Researcher: The target is a DUF4440 domain-containing protein from Bacteroidota: MKNLFFYLTLVIISACSGSSTQEVIDTDLAFSELSASQGMNHAFLTYAHDSAVMLRKNHEPILGSRAMHELFNAPDSSFTLTWKPSYATIAQSGELAYTYGIYTLTAGQDTSFGTYVTIWKKTAQGWRWVLDSGNAGLGIKNQ

The starting nanobody is: QVQLVESGGGLVQPGRSLRLSCAASGYNVSIGYTAWYRQAPGKQRELVASILYLDNTKYADSVKGRFTISRDNGKNTVYLQMNSLKPEDTAVYYCNVNLKEYWGQGTQVTVSS

How does it sit?

Modeller: All structures and binding outcomes here are computed, not measured. Numbering is sequential along each chain rather than by an antibody scheme, and residues are the nanobody's unless marked as the target's.

In CDR1, I31 rests against target M40, L71 and F72. In CDR2, L52, Y53 and L54 cover a largely hydrophobic patch including target F79, L81, Y103 and L105, while K58 forms a salt bridge with target D110. CDR3 meets a loop at target S78.

Researcher: What does Y33H/N56H do? Y33 touches target S78 and A107; N56 hydrogen-bonds to target Y103 and contacts target L105, S112 and A136.

Modeller: This candidate is predicted to bind better and becomes the parent sequence. H33 hydrogen-bonds to target S78 and, through its backbone, target D76, and touches target F79. H56 keeps the bond to target Y103 and also lies against it. Histidine may suit these sites by combining a compact ring with hydrogen bonding, but neither edit is isolated.

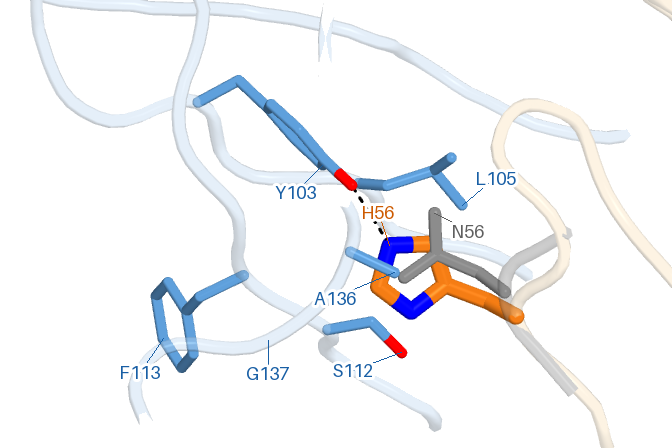
N56H near target Y103, S112 and A136, with the old side chain gray, the new orange and target residues blue. In every panel, a dashed line is a polar contact in that particular model; the text goes by what most predictions agree on, which may be fewer bonds.

Researcher: And N28F/I31L? N28 hydrogen-bonds to the backbone of target E70 and L71, while I31 contacts target M40, L71 and F72.

Modeller: The modelled interaction gets weaker. F28 touches target L71 without those bonds, and L31 trades target M40 for target R56. Either loss could be responsible.

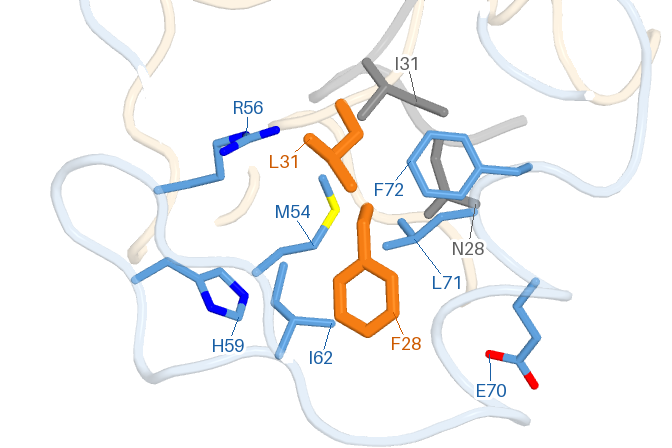
N28F/I31L beside target R56, E70, L71 and F72.

Researcher: L54 lies against target Y103 and G134. What about L54D?

Modeller: It is predicted to bind much worse, and no reliable pose emerges. With Y53 next door, the carboxylate may be unable to find partners that compensate for burying its charge.

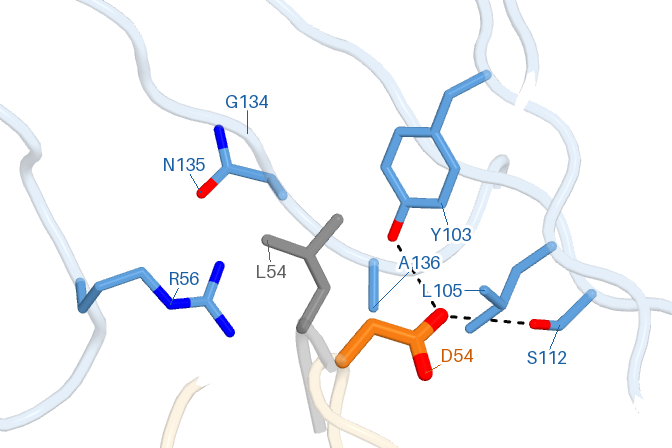
L54D near target Y103, S112 and G134.

Researcher: Then Y53F/L54D, which also changes the tyrosine touching target M40, R56, F79 and L81?

Modeller: The modelled interaction gets much stronger, and both edits enter the parent sequence. F53 nestles among target M40, F79, L81 and L105, its backbone hydrogen-bonding to target R56. D54 hydrogen-bonds to target Y103 and S112. Removing the hydroxyl may let the loop settle so that aspartate reaches these donors, though Y53F's effect alone is unknown.

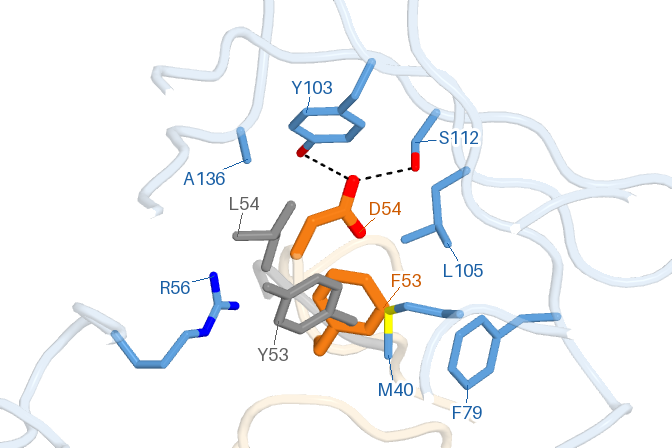
Y53F/L54D among target M40, F79, Y103 and S112.

Researcher: How does Y27N/D55Y fare? Y27 hydrogen-bonds to target D76, and D55 forms a salt bridge with target K57.

Modeller: Predicted binding is much worse, with no dependable placement. Tyrosine cannot keep the salt bridge, and asparagine may be too short to replace Y27, but their effects cannot be separated.

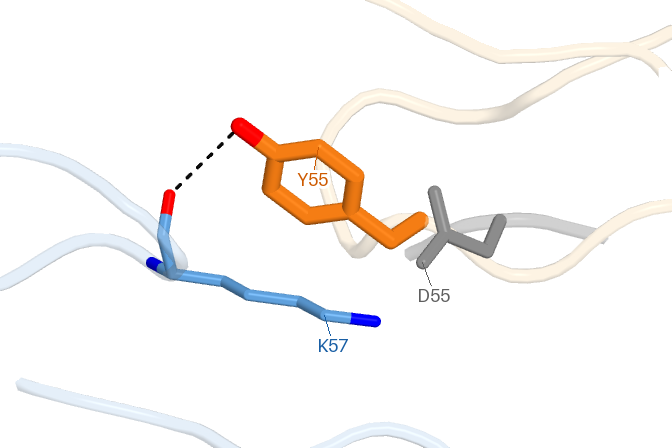
D55Y beside target K57.

Researcher: G32 only grazes target F79. What happens with G32F?

Modeller: The modelled interaction gets far weaker, and the pose is uncertain. There may be no room for a ring, or the loop may need glycine's backbone freedom.

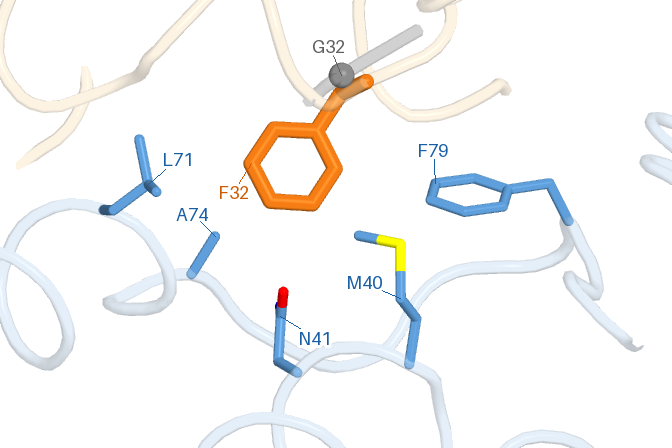
G32F near target M40, L71 and F79.

Researcher: And S30N? The serine touches target R56 and hydrogen-bonds to it through its own backbone.

Modeller: That candidate is predicted to bind worse. N30 keeps both contacts and adds a hydrogen bond to the same arginine, so the contacts do not explain the decline.

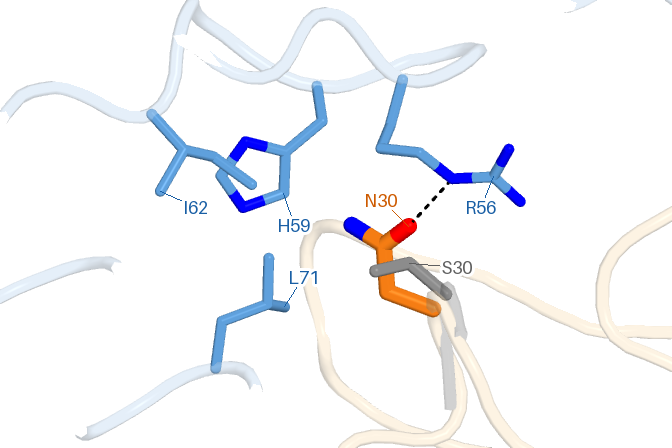
S30N near target R56 and H59.

Researcher: N98 lightly brushes target D76, S77 and S78. What does N98D change?

Modeller: Predicted binding stays about the same, so the parent sequence keeps N98. D98 hydrogen-bonds to target S77 but sits close to the negatively charged target D76, so attraction and repulsion may cancel.

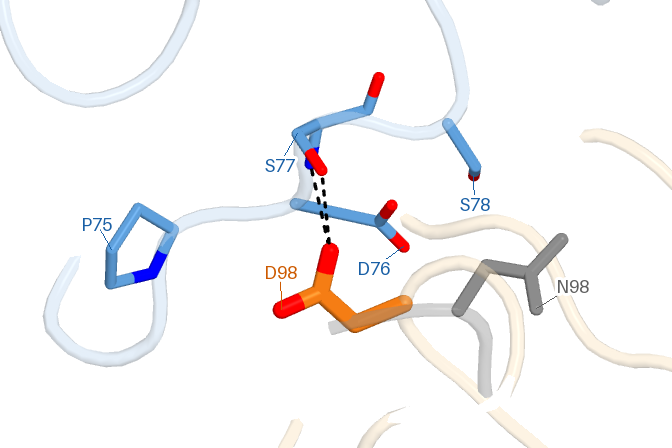
N98D beside target D76, S77 and S78.

Researcher: What about N98Y, at that same light contact?

Modeller: It is predicted to bind much worse. Y98 leans on target S78, which hardly explains the drop; perhaps the ring is too bulky beside this polar loop.

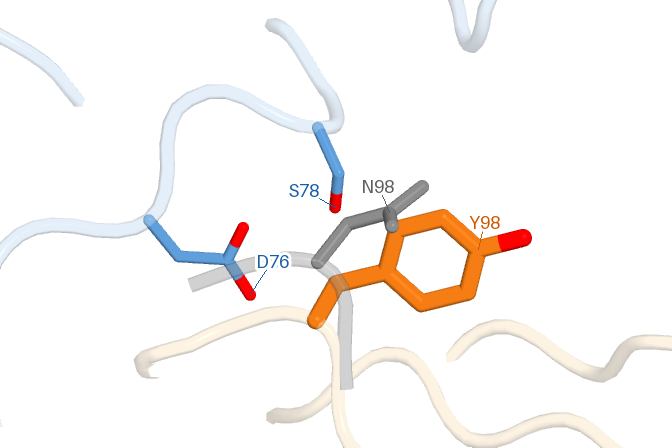
N98Y beside target D76 and S78.

Researcher: In the current parent sequence, N28 rests on target L71. What follows from N28V?

Modeller: A much weaker modelled interaction. Valine still touches that leucine, leaving the cause unclear, although its branched, nonpolar side chain might disturb the loop's shape.

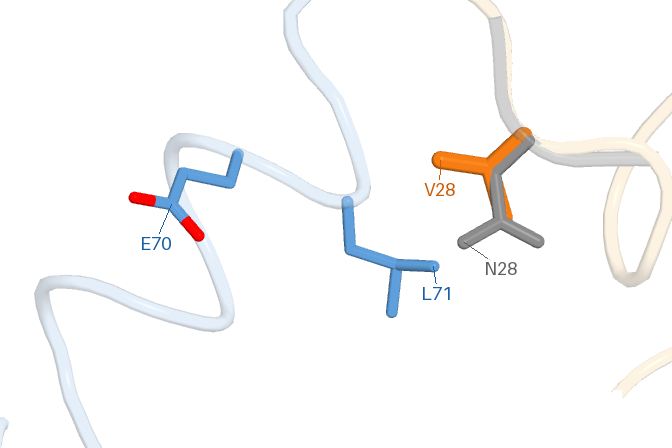
N28V near target E70 and L71.

Researcher: And F53V, replacing the ring among target M40, F79, L81 and L105?

Modeller: Predicted binding gets far worse, without a trustworthy pose. Valine is probably too short to span that hydrophobic pocket.

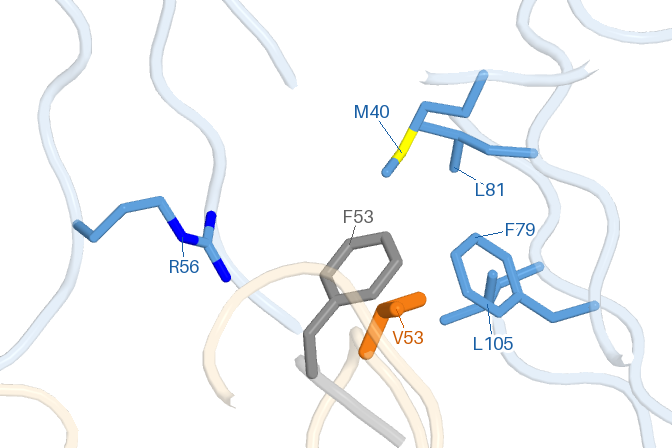
F53V laid onto the earlier design's pose, with target M40, F79, L81 and L105.

Researcher: F53Y/L99V changes the same ring, plus a leucine that scarcely reaches target D76. What is the result?

Modeller: The modelled interaction gets much weaker, and the placement is unresolved. L99V may contribute, but both candidates pairing Y53 with D54 fare badly, suggesting that the hydroxyl is poorly tolerated alongside the aspartate.

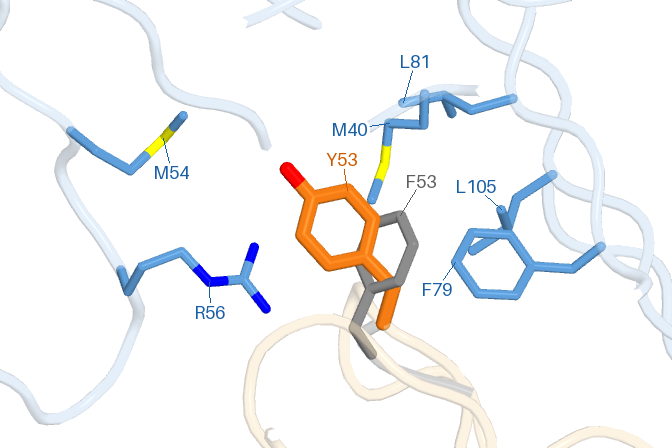
F53Y among target M40, R56, F79 and L81.

Researcher: What about F53N in that pocket?

Modeller: This too is predicted to bind much worse, with no convincing pose. A small polar amide is probably a poor substitute for a ring among nonpolar side chains.

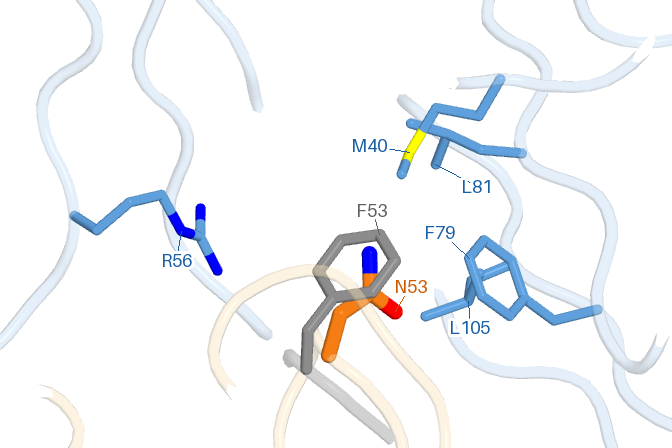
F53N laid onto the earlier design's pose, with target M40, F79, L81 and L105.

Researcher: And L99K, at the leucine skimming target D76?

Modeller: The modelled interaction gets stronger, and K99 joins the parent sequence. It lies against target S78. A flexible, charged side chain may suit this polar edge better than leucine, though no salt bridge appears.

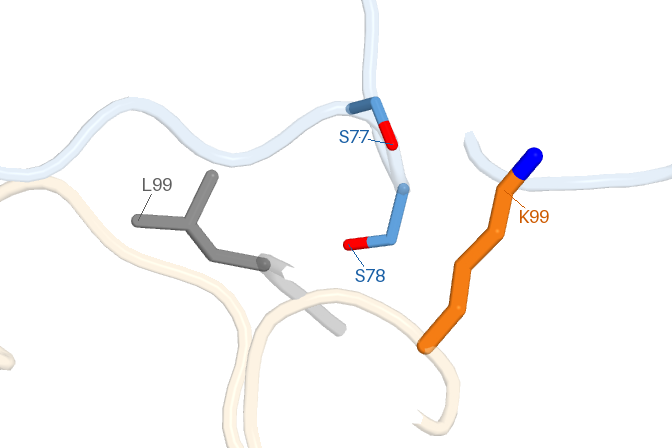
L99K near target S77 and S78, with the old binder laid onto the new pose.

Researcher: How does G32A do, given glycine's marginal contact with target F79?

Modeller: It is predicted to bind much worse. A32 makes no stable target contact, Y27 loses its bond to target D76, and L52 comes away from target F79. Even a methyl group seems to shift the loops, consistent with a need for glycine.

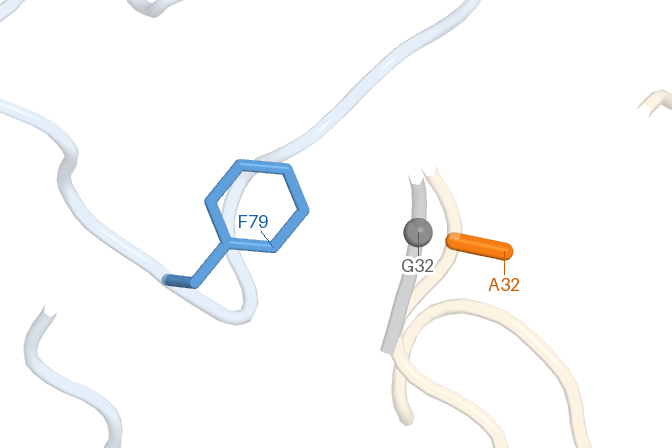
G32A beside target F79.

Researcher: What about G26S/D54F? G26 grazes target N73 and A74, while D54 hydrogen-bonds to target Y103 and S112.

Modeller: Predicted binding gets worse. S26 remains peripheral. F54 contacts target L81, Y103, G134 and A136 but cannot make aspartate's bonds, and F53 loses its backbone bond to target R56. Those losses may outweigh the new packing, although G26S could also matter.

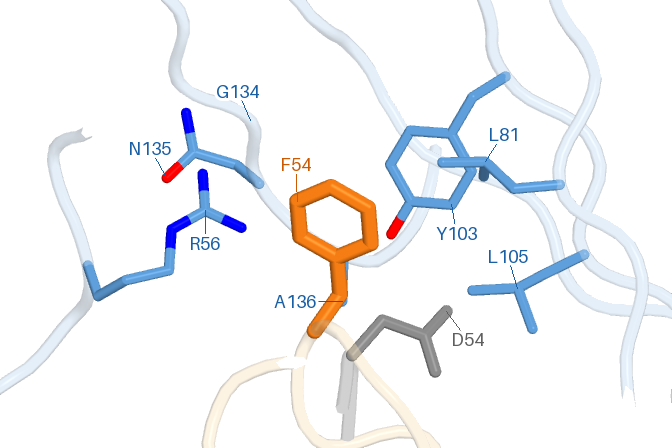
D54F among target L81, Y103, G134 and A136.

Researcher: And N28L/I31T? N28 now hydrogen-bonds to the backbone of target E70 and touches target L71; I31 still meets target M40, L71 and F72.

Modeller: The modelled interaction gets far weaker. L28 contacts target I62 and L71 without the hydrogen bond. T31 touches target R56 and F72 but loses target M40 and L71. The pair probably sacrifices both a polar anchor and hydrophobic coverage.

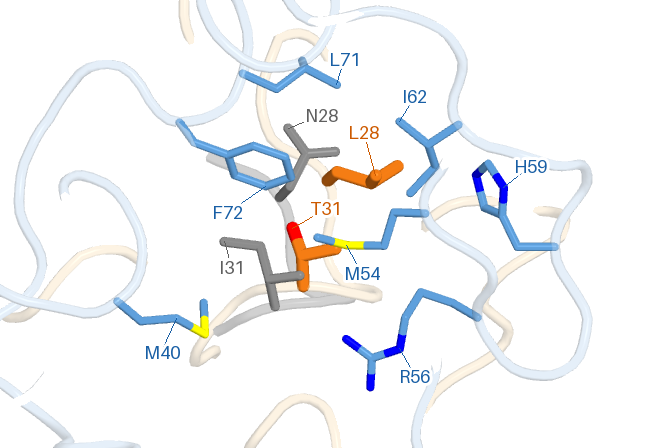
N28L/I31T near target M40, I62, L71 and F72.

Researcher: What does H33Y/K99W do? H33 hydrogen-bonds to target S78 and touches target F79, and K99 rests on that same serine.

Modeller: This candidate is predicted to bind much worse. Y33 touches target S78 without the bond or the contact with target F79. W99 contacts target S78 and A107, its backbone bonding to the serine, while N98 swaps bonds with target D76 and S77 for one with target S78. Two larger rings may crowd this loop.

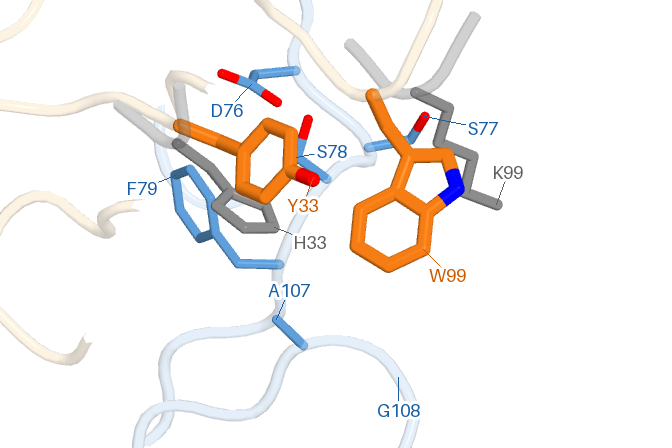
H33Y/K99W near target S78, F79 and A107.

Researcher: Which design comes out best overall?

Modeller: The one carrying Y33H/Y53F/L54D/N56H/L99K, which has a confidently modelled interface and is predicted to bind much better than the start: QVQLVESGGGLVQPGRSLRLSCAASGYNVSIGHTAWYRQAPGKQRELVASILFDDHTKYADSVKGRFTISRDNGKNTVYLQMNSLKPEDTAVYYCNVNKKEYWGQGTQVTVSS

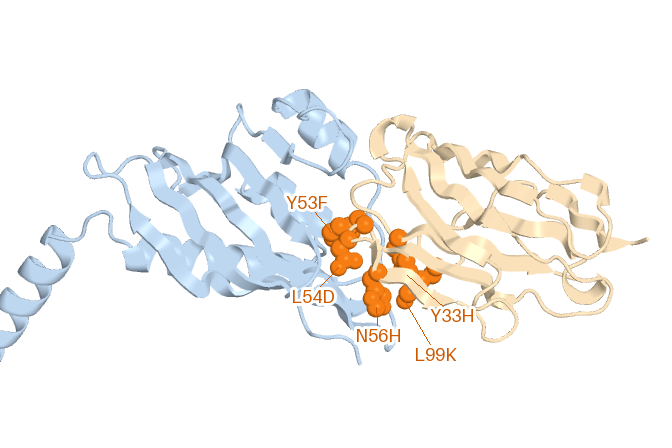
The final complex, with the target pale blue, the binder pale orange and side chains that differ from the start as orange spheres.

Researcher: So what does this target want from a binder?

Modeller: The predictions favor a hydrophobic centre ringed by polar contacts. F53 fills the pocket of target M40, F79, L81 and L105, paired with D54 to accept hydrogen bonds from target Y103 and S112. I31 covers target L71 and F72, with asparagine preferred at 28, serine at 30 and glycine at 32. Histidines at 33 and 56 are favored as a pair. Along the target's D76 to S78 loop, a small polar side chain suits position 98 and lysine suits 99. The best design also keeps Y27 bonded to target D76, and salt bridges from D55 and K58 to target K57 and D110.

The predictions argue against small residues at 53, tyrosine there alongside D54, added bulk at 32 or 98, and hydrophobic replacements at 28. They also favor judging neighbouring edits together, since the same aspartate is costly beside Y53 and part of the best design beside F53.